# Side-chain swaps in a minibinder for a Rhizopus transposase domain

The target is a Tc1-like transposase DDE domain-containing protein from Rhizopus.

Target sequence: MKERYEFARAHLSWTIDDWKKVIFSDEAKVNRIGSDGLQWTWTNGDKLKDFQVQHMIKHGGGSLMLWGCLTWHGVGYLSNIKGSINSDFYIGILEDELMKTIDWYDLEKEDIIFQQDNASIHTAKKVSEWLDNNNITVLRWPSHSPDLNPIENLWSILKRRLLQYEKQPDGMLELWSRVENVWESITQNECQKLIESMPKRIKAVYNAKGGHTKY

Starting binder: EEEEEEEEEENELNFERFRRHLLRLARKYGFDVEAYEEILEEFEERLESLSPEEARRMLWRLIILFRRMEKYPRYFGEEDFYRRLREILNDFR

Structure prediction before any mutation:
């Protein structure tokens, strides 16, 4: 609560022009189960889908772990994380997907600010040294603050649009292909609207004195 | 109408990014840059004839194909990449 309040207070003066420089990042999990043509809801289960979920688990309900980023210019490169993520693997993502995102949008490292949460793999010494050696400015993020990160809304959009497919994917390769398609379907305007919400998110956390917000 | 103008502007930006990065990749790997310039002109003409929504769908496929080429360069050769570009162009006649 205090850390979130101090972060909000420190950024009350940030305008949309300041937030435009931030590349927001996150990891997310996408389950094969939620991608068939059946109606799924993440609200309290008032649907008969529970029985169908059990059937789909029986038929290969694996999951994808994703790393992605959100920029003012559009979505960044998306990584299909295979296996356990550790600090060395994370540096590989930064060297590949993050740097390619910067390159794709013709950005300069001096003009961007990279956001990551406080997970131990992100704050490990070797990761911090990599970021410093590559002259990437990191935005210090408060613990337990997904409501401040607008990329959470991108994951929601991704998952919701994956539910629009009529048939269950044939396997994890098809699930990944669908994820690629849906990710690229997210428009620059959608990304900009999410980033434009940052002053309101900051103000809400400040007014709640670091407490819970509707975000 | 305002949303359509924004979509058209986004399509133009995305195509110019695709063009620049495709040609840079072609030069890097020693591909026939002129052949890629020619197909890029065909794509530009097609974008002008498509609705903004159709143009956006074509760009999705182009960008995904490019990103796969970047990720798996040993899996794609010049002929295979060019052929897949031609397939996308033909799908949006």
């Amino acid at each position: 609560m205090k850390e979130r309040y101090e972060f909000a207070r420190a950024h009350l003066s940030w305008t949309i022009d300041d937030w435009k420089k931030v590349i927001f990042s996150d990891e997310a999990k996408v389950n094969r189960i939620g991608s068939d043509g059946l109606q799924w809801t993440w609200t309290n289960g008032d649907k008969l889908k529970d029985f169908q979920v059990q059937h789909m688990i029986k038929h290969g309900g694996g999951s994808l772990m994703l790393w992605g980023c959100l920029t003012w210019h559009g979505v960044g490169y998306l990584s299909n994380i295979k296996g356990s993520i550790n600090s060395d693997f994370y540096i590989g993502i930064l060297e590949d997907e993050l740097m390619k995102t910067i390159d794709w949008y013709d950005l300069e490292k001096e003009d961007i600010i990279f956001q990551q949460d406080n997970a131990s793999i992100h704050t490990a010494k070797k990761v911090s040294e990599w970021l410093d050696n590559n002259n990437i400015t990191v935005l210090r993020w408060p613990s337990h603050s997904p409501d401040l990160n607008p990329i959470e809304n991108l994951w929601s959009i991704l998952k919701r649009r994956l539910l629009q497919y009529e048939k269950q994917p044939d396997g994890m390769l098809e699930l990944w292909s669908r994820v690629e398609n849906v990710w690229e379907s997210i428009t620059q305007n959608e990304c900009q609207k999410l980033i434009e919400s940052m002053p309101k998110r900051i103000k809400a956390v400040y007014n709640a004195k670091g407490g819970h917000t509707k975000y | 109408e305002e949303e359509e103008e924004e979509e058209e502007e986004e399509n133009e930006l995305n195509f110019e990014r695709f063009r620049r990065h495709l040609l840079r990749l072609a030069r890097k790997y020693g591909f026939d840059v002129e052949a890629y310039e020619e197909i890029l002109e065909e794509f530009e003409e097609r974008l002008e004839s498509l609705s903004p929504e159709e143009a956006r769908r074509m760009l999705w496929r182009l960008i995904i194909l490019f990103r796969r080429m970047e990720k798996y360069p040993r899996y794609f050769g010049e002929e295979d990449f060019y052929r897949r570009l031609r397939e996308i162009l033909n799908d949006f006649r």

Every structure and outcome here reflects a computed view of the interface, with nothing measured in a laboratory.

## The contacts of binder helices 1 and 3

In the first trial, binding with E10Y/R67N is predicted to worsen sharply against the starting design, which serves as the baseline. Binder Glu10, in helix 1, normally lies against target Thr187 and Gln188 and hydrogen-bonds to the Gln188 backbone. Binder Arg67, in helix 3, rests on target Tyr77 and forms a salt bridge with Glu184, which short, neutral asparagine cannot reproduce. The variant has no reliable placement, so its contacts are unknown.

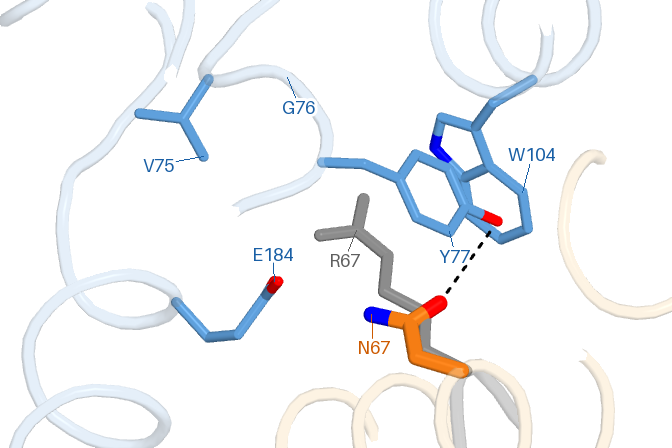
R67N near target Tyr77, Trp104 and Glu184, with the old side chain gray, the new one orange and target residues blue. Dashes in these pictures mark polar contacts in a single prediction; some don't hold up in repeat predictions, and the text doesn't count them.

The prediction flags R17V/R20N as probably far looser than the baseline. In helix 1, binder Arg17 lies along target Trp104 and Tyr105, while Arg20 pairs with the target's loop residue Asp106. Both swaps give up length and positive charge, either of which may explain why no convincing complex forms.

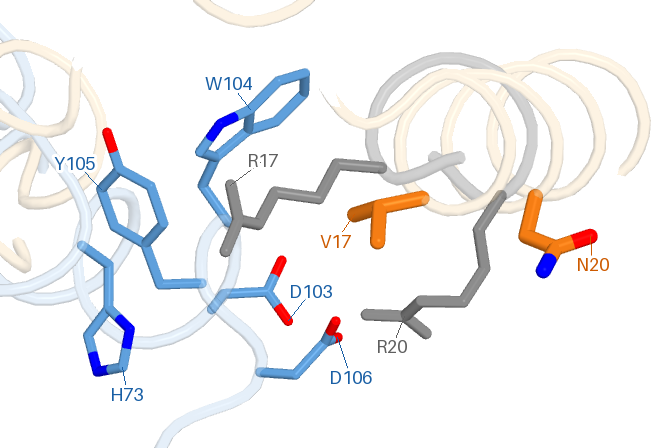
R17V/R20N laid onto the earlier pose, near target Trp104, Tyr105 and Asp106.

Should the binder carry E9R/R56H, its predicted affinity rises. Binder position 9 has no stable target contact before or after. In helix 3, Arg56 only grazes target Ser185 and Thr187, whereas His56 settles against Ser185 and hydrogen-bonds to its backbone. Binder Trp60 also gains a hydrogen bond to target Asn181. The compact ring plausibly fits better, although neither swap is tested alone. Both enter the baseline.

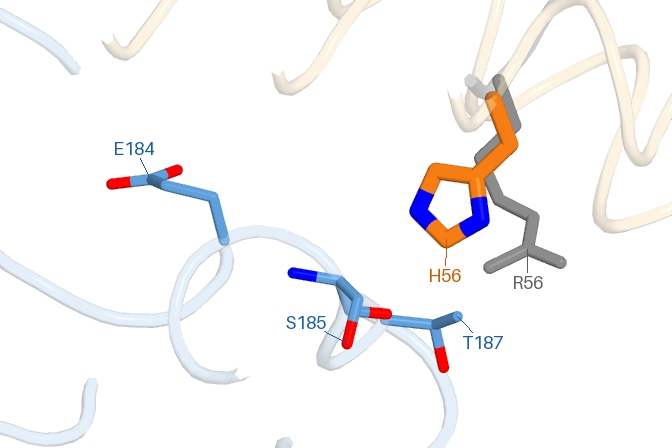
R56H beside target Glu184, Ser185 and Thr187.

## The edges and middle of the interface

For the E6D/K71F variant, predicted binding is essentially unchanged. Binder Glu6 merely brushes target Asn189, and the shorter aspartate makes no lasting contact. Binder Lys71 trades salt bridges with target Asp96 and Glu97 for phenylalanine packing against those residues, Tyr77 and Lys100. The added surface may offset the lost charge pairing. Neither swap is kept.

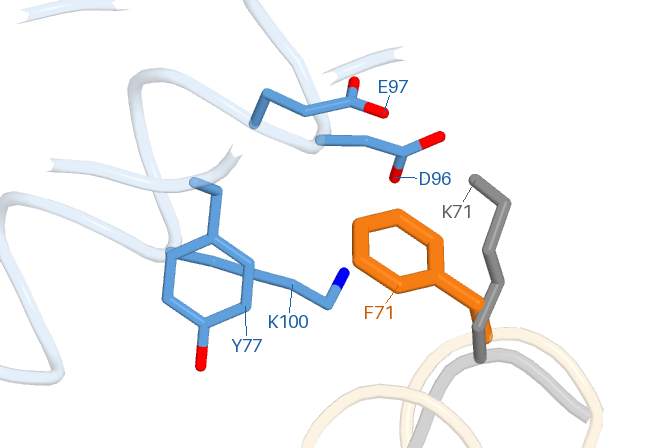
K71F among target Tyr77, Asp96, Glu97 and Lys100.

Modelled binding with R24Y/I64P worsens greatly, and the binder finds no dependable position. Tyrosine cannot maintain the salt bridge from binder Arg24 to target Asp103. Binder Ile64 lies against Glu180 and Glu184 on a target helix, and proline here may also distort helix 3, since it lacks a backbone hydrogen-bond donor.

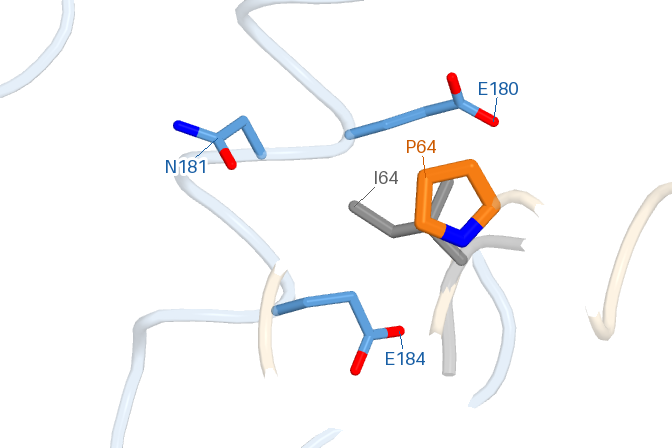
I64P laid onto the earlier pose, facing target Glu180, Asn181 and Glu184.

The next trial, R24W/R67E, is probably much looser than the baseline, again without a trustworthy pose. Tryptophan removes the charge that pairs with target Asp103. In the baseline, binder Arg67 hydrogen-bonds to the target's Gly76 backbone as well as meeting Tyr77 and Glu184. Glutamate cannot donate that bond and would probably repel Glu184.

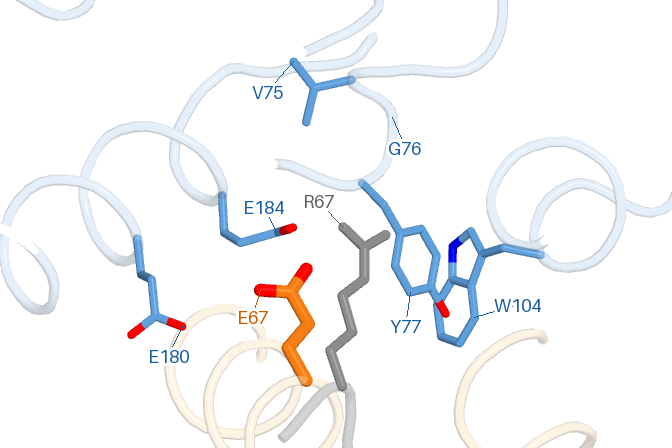
R67E laid onto the earlier pose, near target Gly76, Tyr77 and Glu184.

With E10K/I64K, the binder's expected affinity falls steeply. Binder Lys10 still touches target Gln188 but loses the backbone hydrogen bond and the Thr187 contact. Binder Lys64 hydrogen-bonds to target Asn181, giving up isoleucine's packing against Glu180 and Glu184. The bonds from binder His56 to target Ser185 and from Trp60 to Asn181 also disappear. A positive charge near these glutamates looks attractive, but seems a poor substitute for close fit.

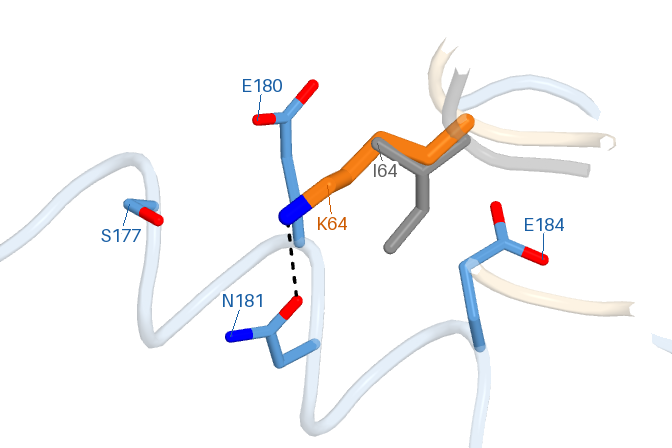
I64K beside target Glu180, Asn181 and Glu184.

For the R17A/K71R variant, computed binding deteriorates severely and no clear arrangement emerges. Arginine preserves the charge that binder Lys71 offers target Asp96 and Glu97, whereas alanine removes most of the side chain covering target Trp104 and Tyr105. Position 17 is therefore the likelier cause, though the paired swaps cannot prove it.

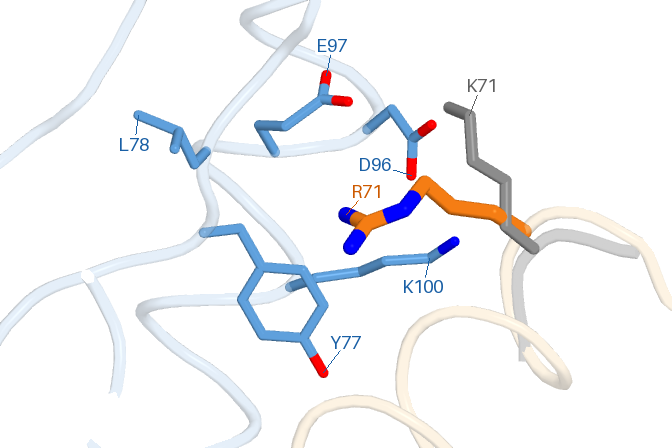
K71R laid onto the earlier pose, near target Tyr77, Asp96 and Glu97.

Binding with E10D/R24I is predicted to weaken greatly. Binder Asp10 keeps its charge and touches target Gln188, but loses the backbone hydrogen bond and the Thr187 contact, perhaps because it is shorter. Binder Ile24 has no persistent target contact in place of the Asp103 salt bridge. Binder His56 also loses its bond to target Ser185, suggesting that the disturbance reaches helix 3.

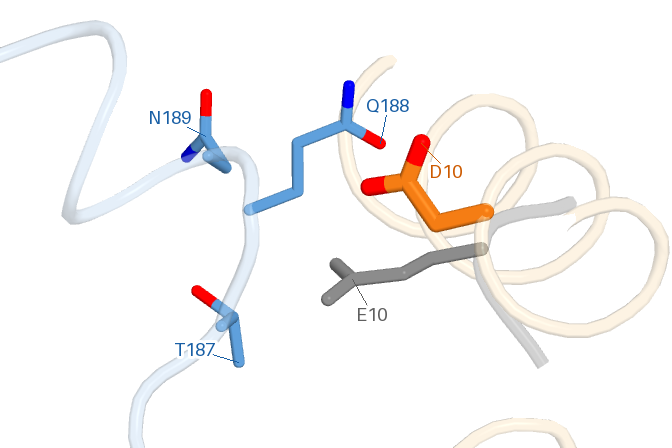
E10D beside target Thr187, Gln188 and Asn189.

## Helix 3 and the target surface around Glu184

The H56F/W60I trial is probably indistinguishable from the baseline. Binder Phe56 rests against target Ser185 and Thr187 without histidine's hydrogen bond. Binder Ile60 retains tryptophan's contacts with target Glu184 and Ser185 but no longer engages Asn181. Covering this surface appears to matter more than these particular hydrogen bonds. The baseline keeps His56 and Trp60.

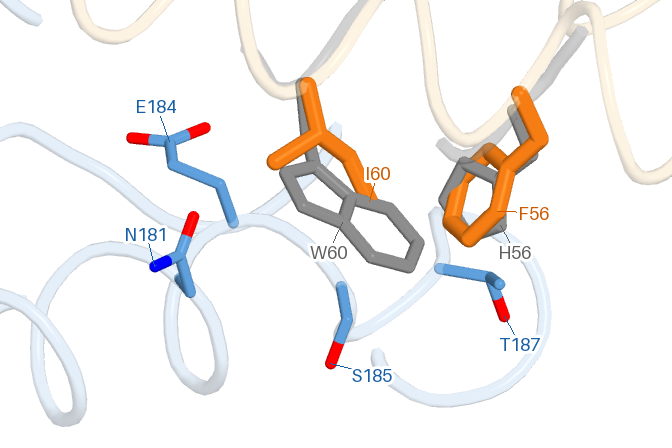
H56F/W60I against target Asn181, Glu184, Ser185 and Thr187.

Should the binder carry I64Y/R67Y, its modelled affinity drops sharply, leaving no credible complex. A tyrosine at binder position 64 may be too bulky for the space against target Glu180 and Glu184. At position 67, the ring could in principle meet target Tyr77, but it cannot form the salt bridge with Glu184.

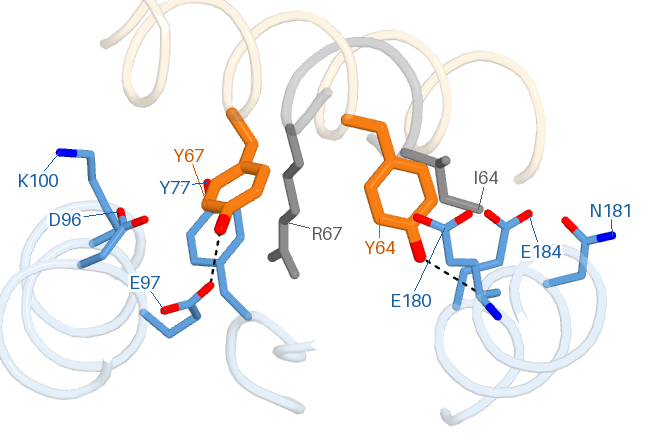
I64Y/R67Y laid onto the earlier pose, near target Tyr77, Glu180 and Glu184.

## Helix 1 and its partners along the target

For the F18M/R24E variant, predicted binding deteriorates greatly. Binder Met18 makes fuller contact with target Trp104 than the glancing Phe18 does. However, binder Glu24 has no stable target contact, and binder His21 loses its hydrogen bond to the Trp104 backbone. Reversing the charge opposite target Asp103 plausibly outweighs any benefit from methionine.

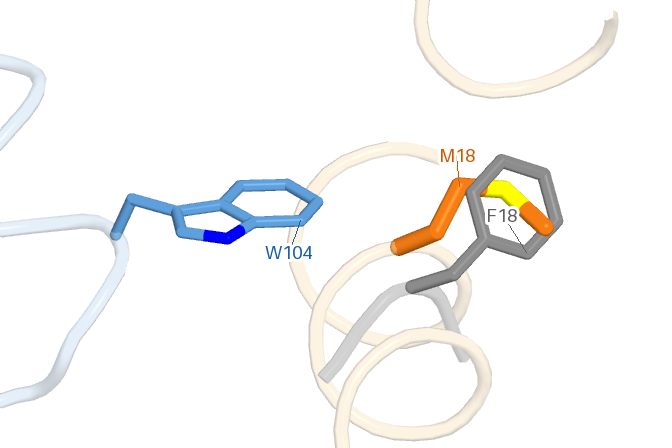
F18M beside target Trp104.

Binding with E6I/R20K is predicted to improve. Binder Ile6 sits against target Asn189, which glutamate only skims, while binder Lys20 preserves the salt bridge with target Asp106. The added packing is the most visible explanation, although lysine may contribute too. Both swaps join the baseline.

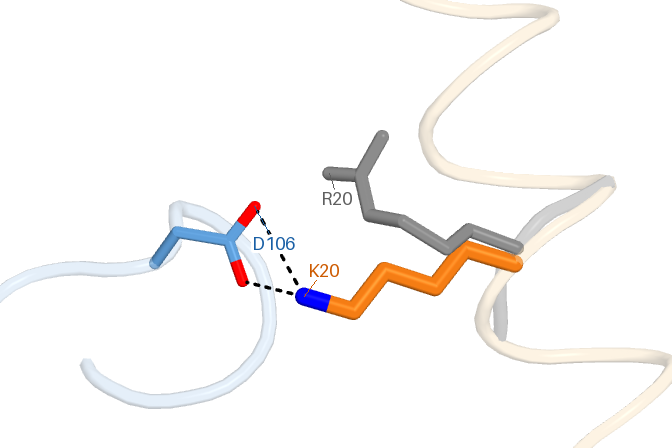
R20K beside target Asp106.

## The binder helices opposite Trp104 and Glu180

The prediction marks F18P/R68V as probably far looser than the baseline, with no well-defined pose. Binder Phe18 has little contact with target Trp104, but proline could bend helix 1 amid its interface residues. Valine also removes the salt bridge from binder Arg68 to target Glu180. Either effect could account for the result.

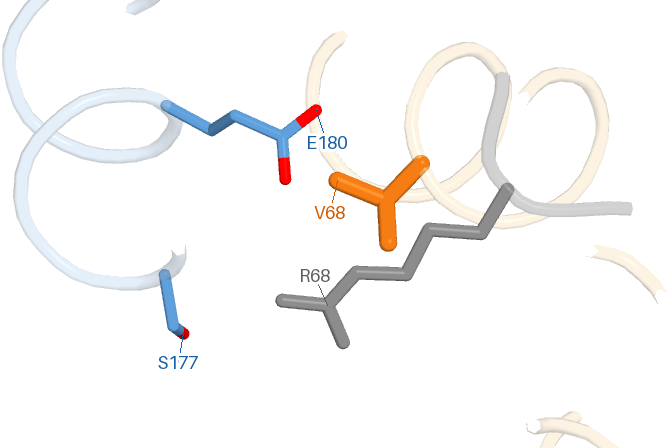
R68V laid onto the earlier pose, near target Ser177 and Glu180.

With H21L/I64V, expected affinity falls steeply and the binder's placement becomes uncertain. Binder His21 lies against target Asp103 and Trp104 and hydrogen-bonds to the Trp104 backbone, which a leucine side chain cannot do. Valine slightly shortens binder Ile64 where it meets target Glu180, Asn181 and Glu184. Losing the histidine is the larger chemical change, but the smaller one cannot be excluded as a cause.

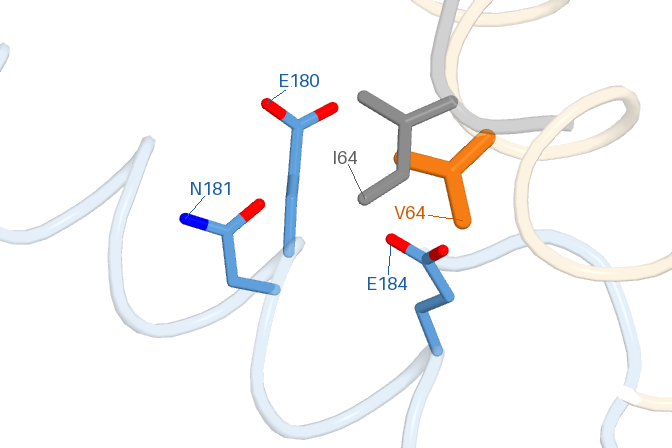
I64V laid onto the earlier pose, facing target Glu180, Asn181 and Glu184.

## The resulting interface

The best design overall carries E6I/E9R/R20K/R56H. Its interface is confidently modelled, and it is predicted to bind more tightly than the starting design.

Final binder: EEEEEIEERENELNFERFRKHLLRLARKYGFDVEAYEEILEEFEERLESLSPEEAHRMLWRLIILFRRMEKYPRYFGEEDFYRRLREILNDFR

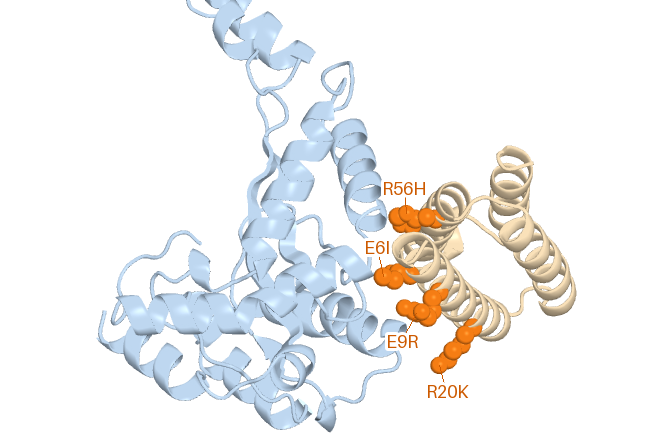
The whole final complex, with the target pale blue, the binder pale orange and side chains that differ from the start as orange spheres.

Because all swaps come in pairs, the preferences at single positions are inferences. On binder helix 1, the predictions favor a long Arg17 across target Trp104 and Tyr105, a hydrogen-bonding His21 at the Trp104 backbone, and positive charges facing the target's aspartates: lysine or arginine at 20 for Asp106, and Arg24 for Asp103. They also favor Glu10 at the target's Gln188 backbone and isoleucine at 6 against Asn189.

On binder helix 3, they favor a ring at 56 and a large hydrophobic side chain at 60 over target Ser185, with Ile64 fitted against Glu180 and Glu184. Binder Arg67 and Arg68 supply the countercharges for target Glu184 and Glu180, respectively. Binder Ile63 and Phe66 cover target Trp104, and binder Glu70 hydrogen-bonds to Tyr77, though none of these three is varied. Position 71 appears more tolerant.

The predictions argue against proline within either helix, neutral or acidic residues at 24 and 67, short side chains at 17, and replacing Glu10 or Ile64, even with close relatives.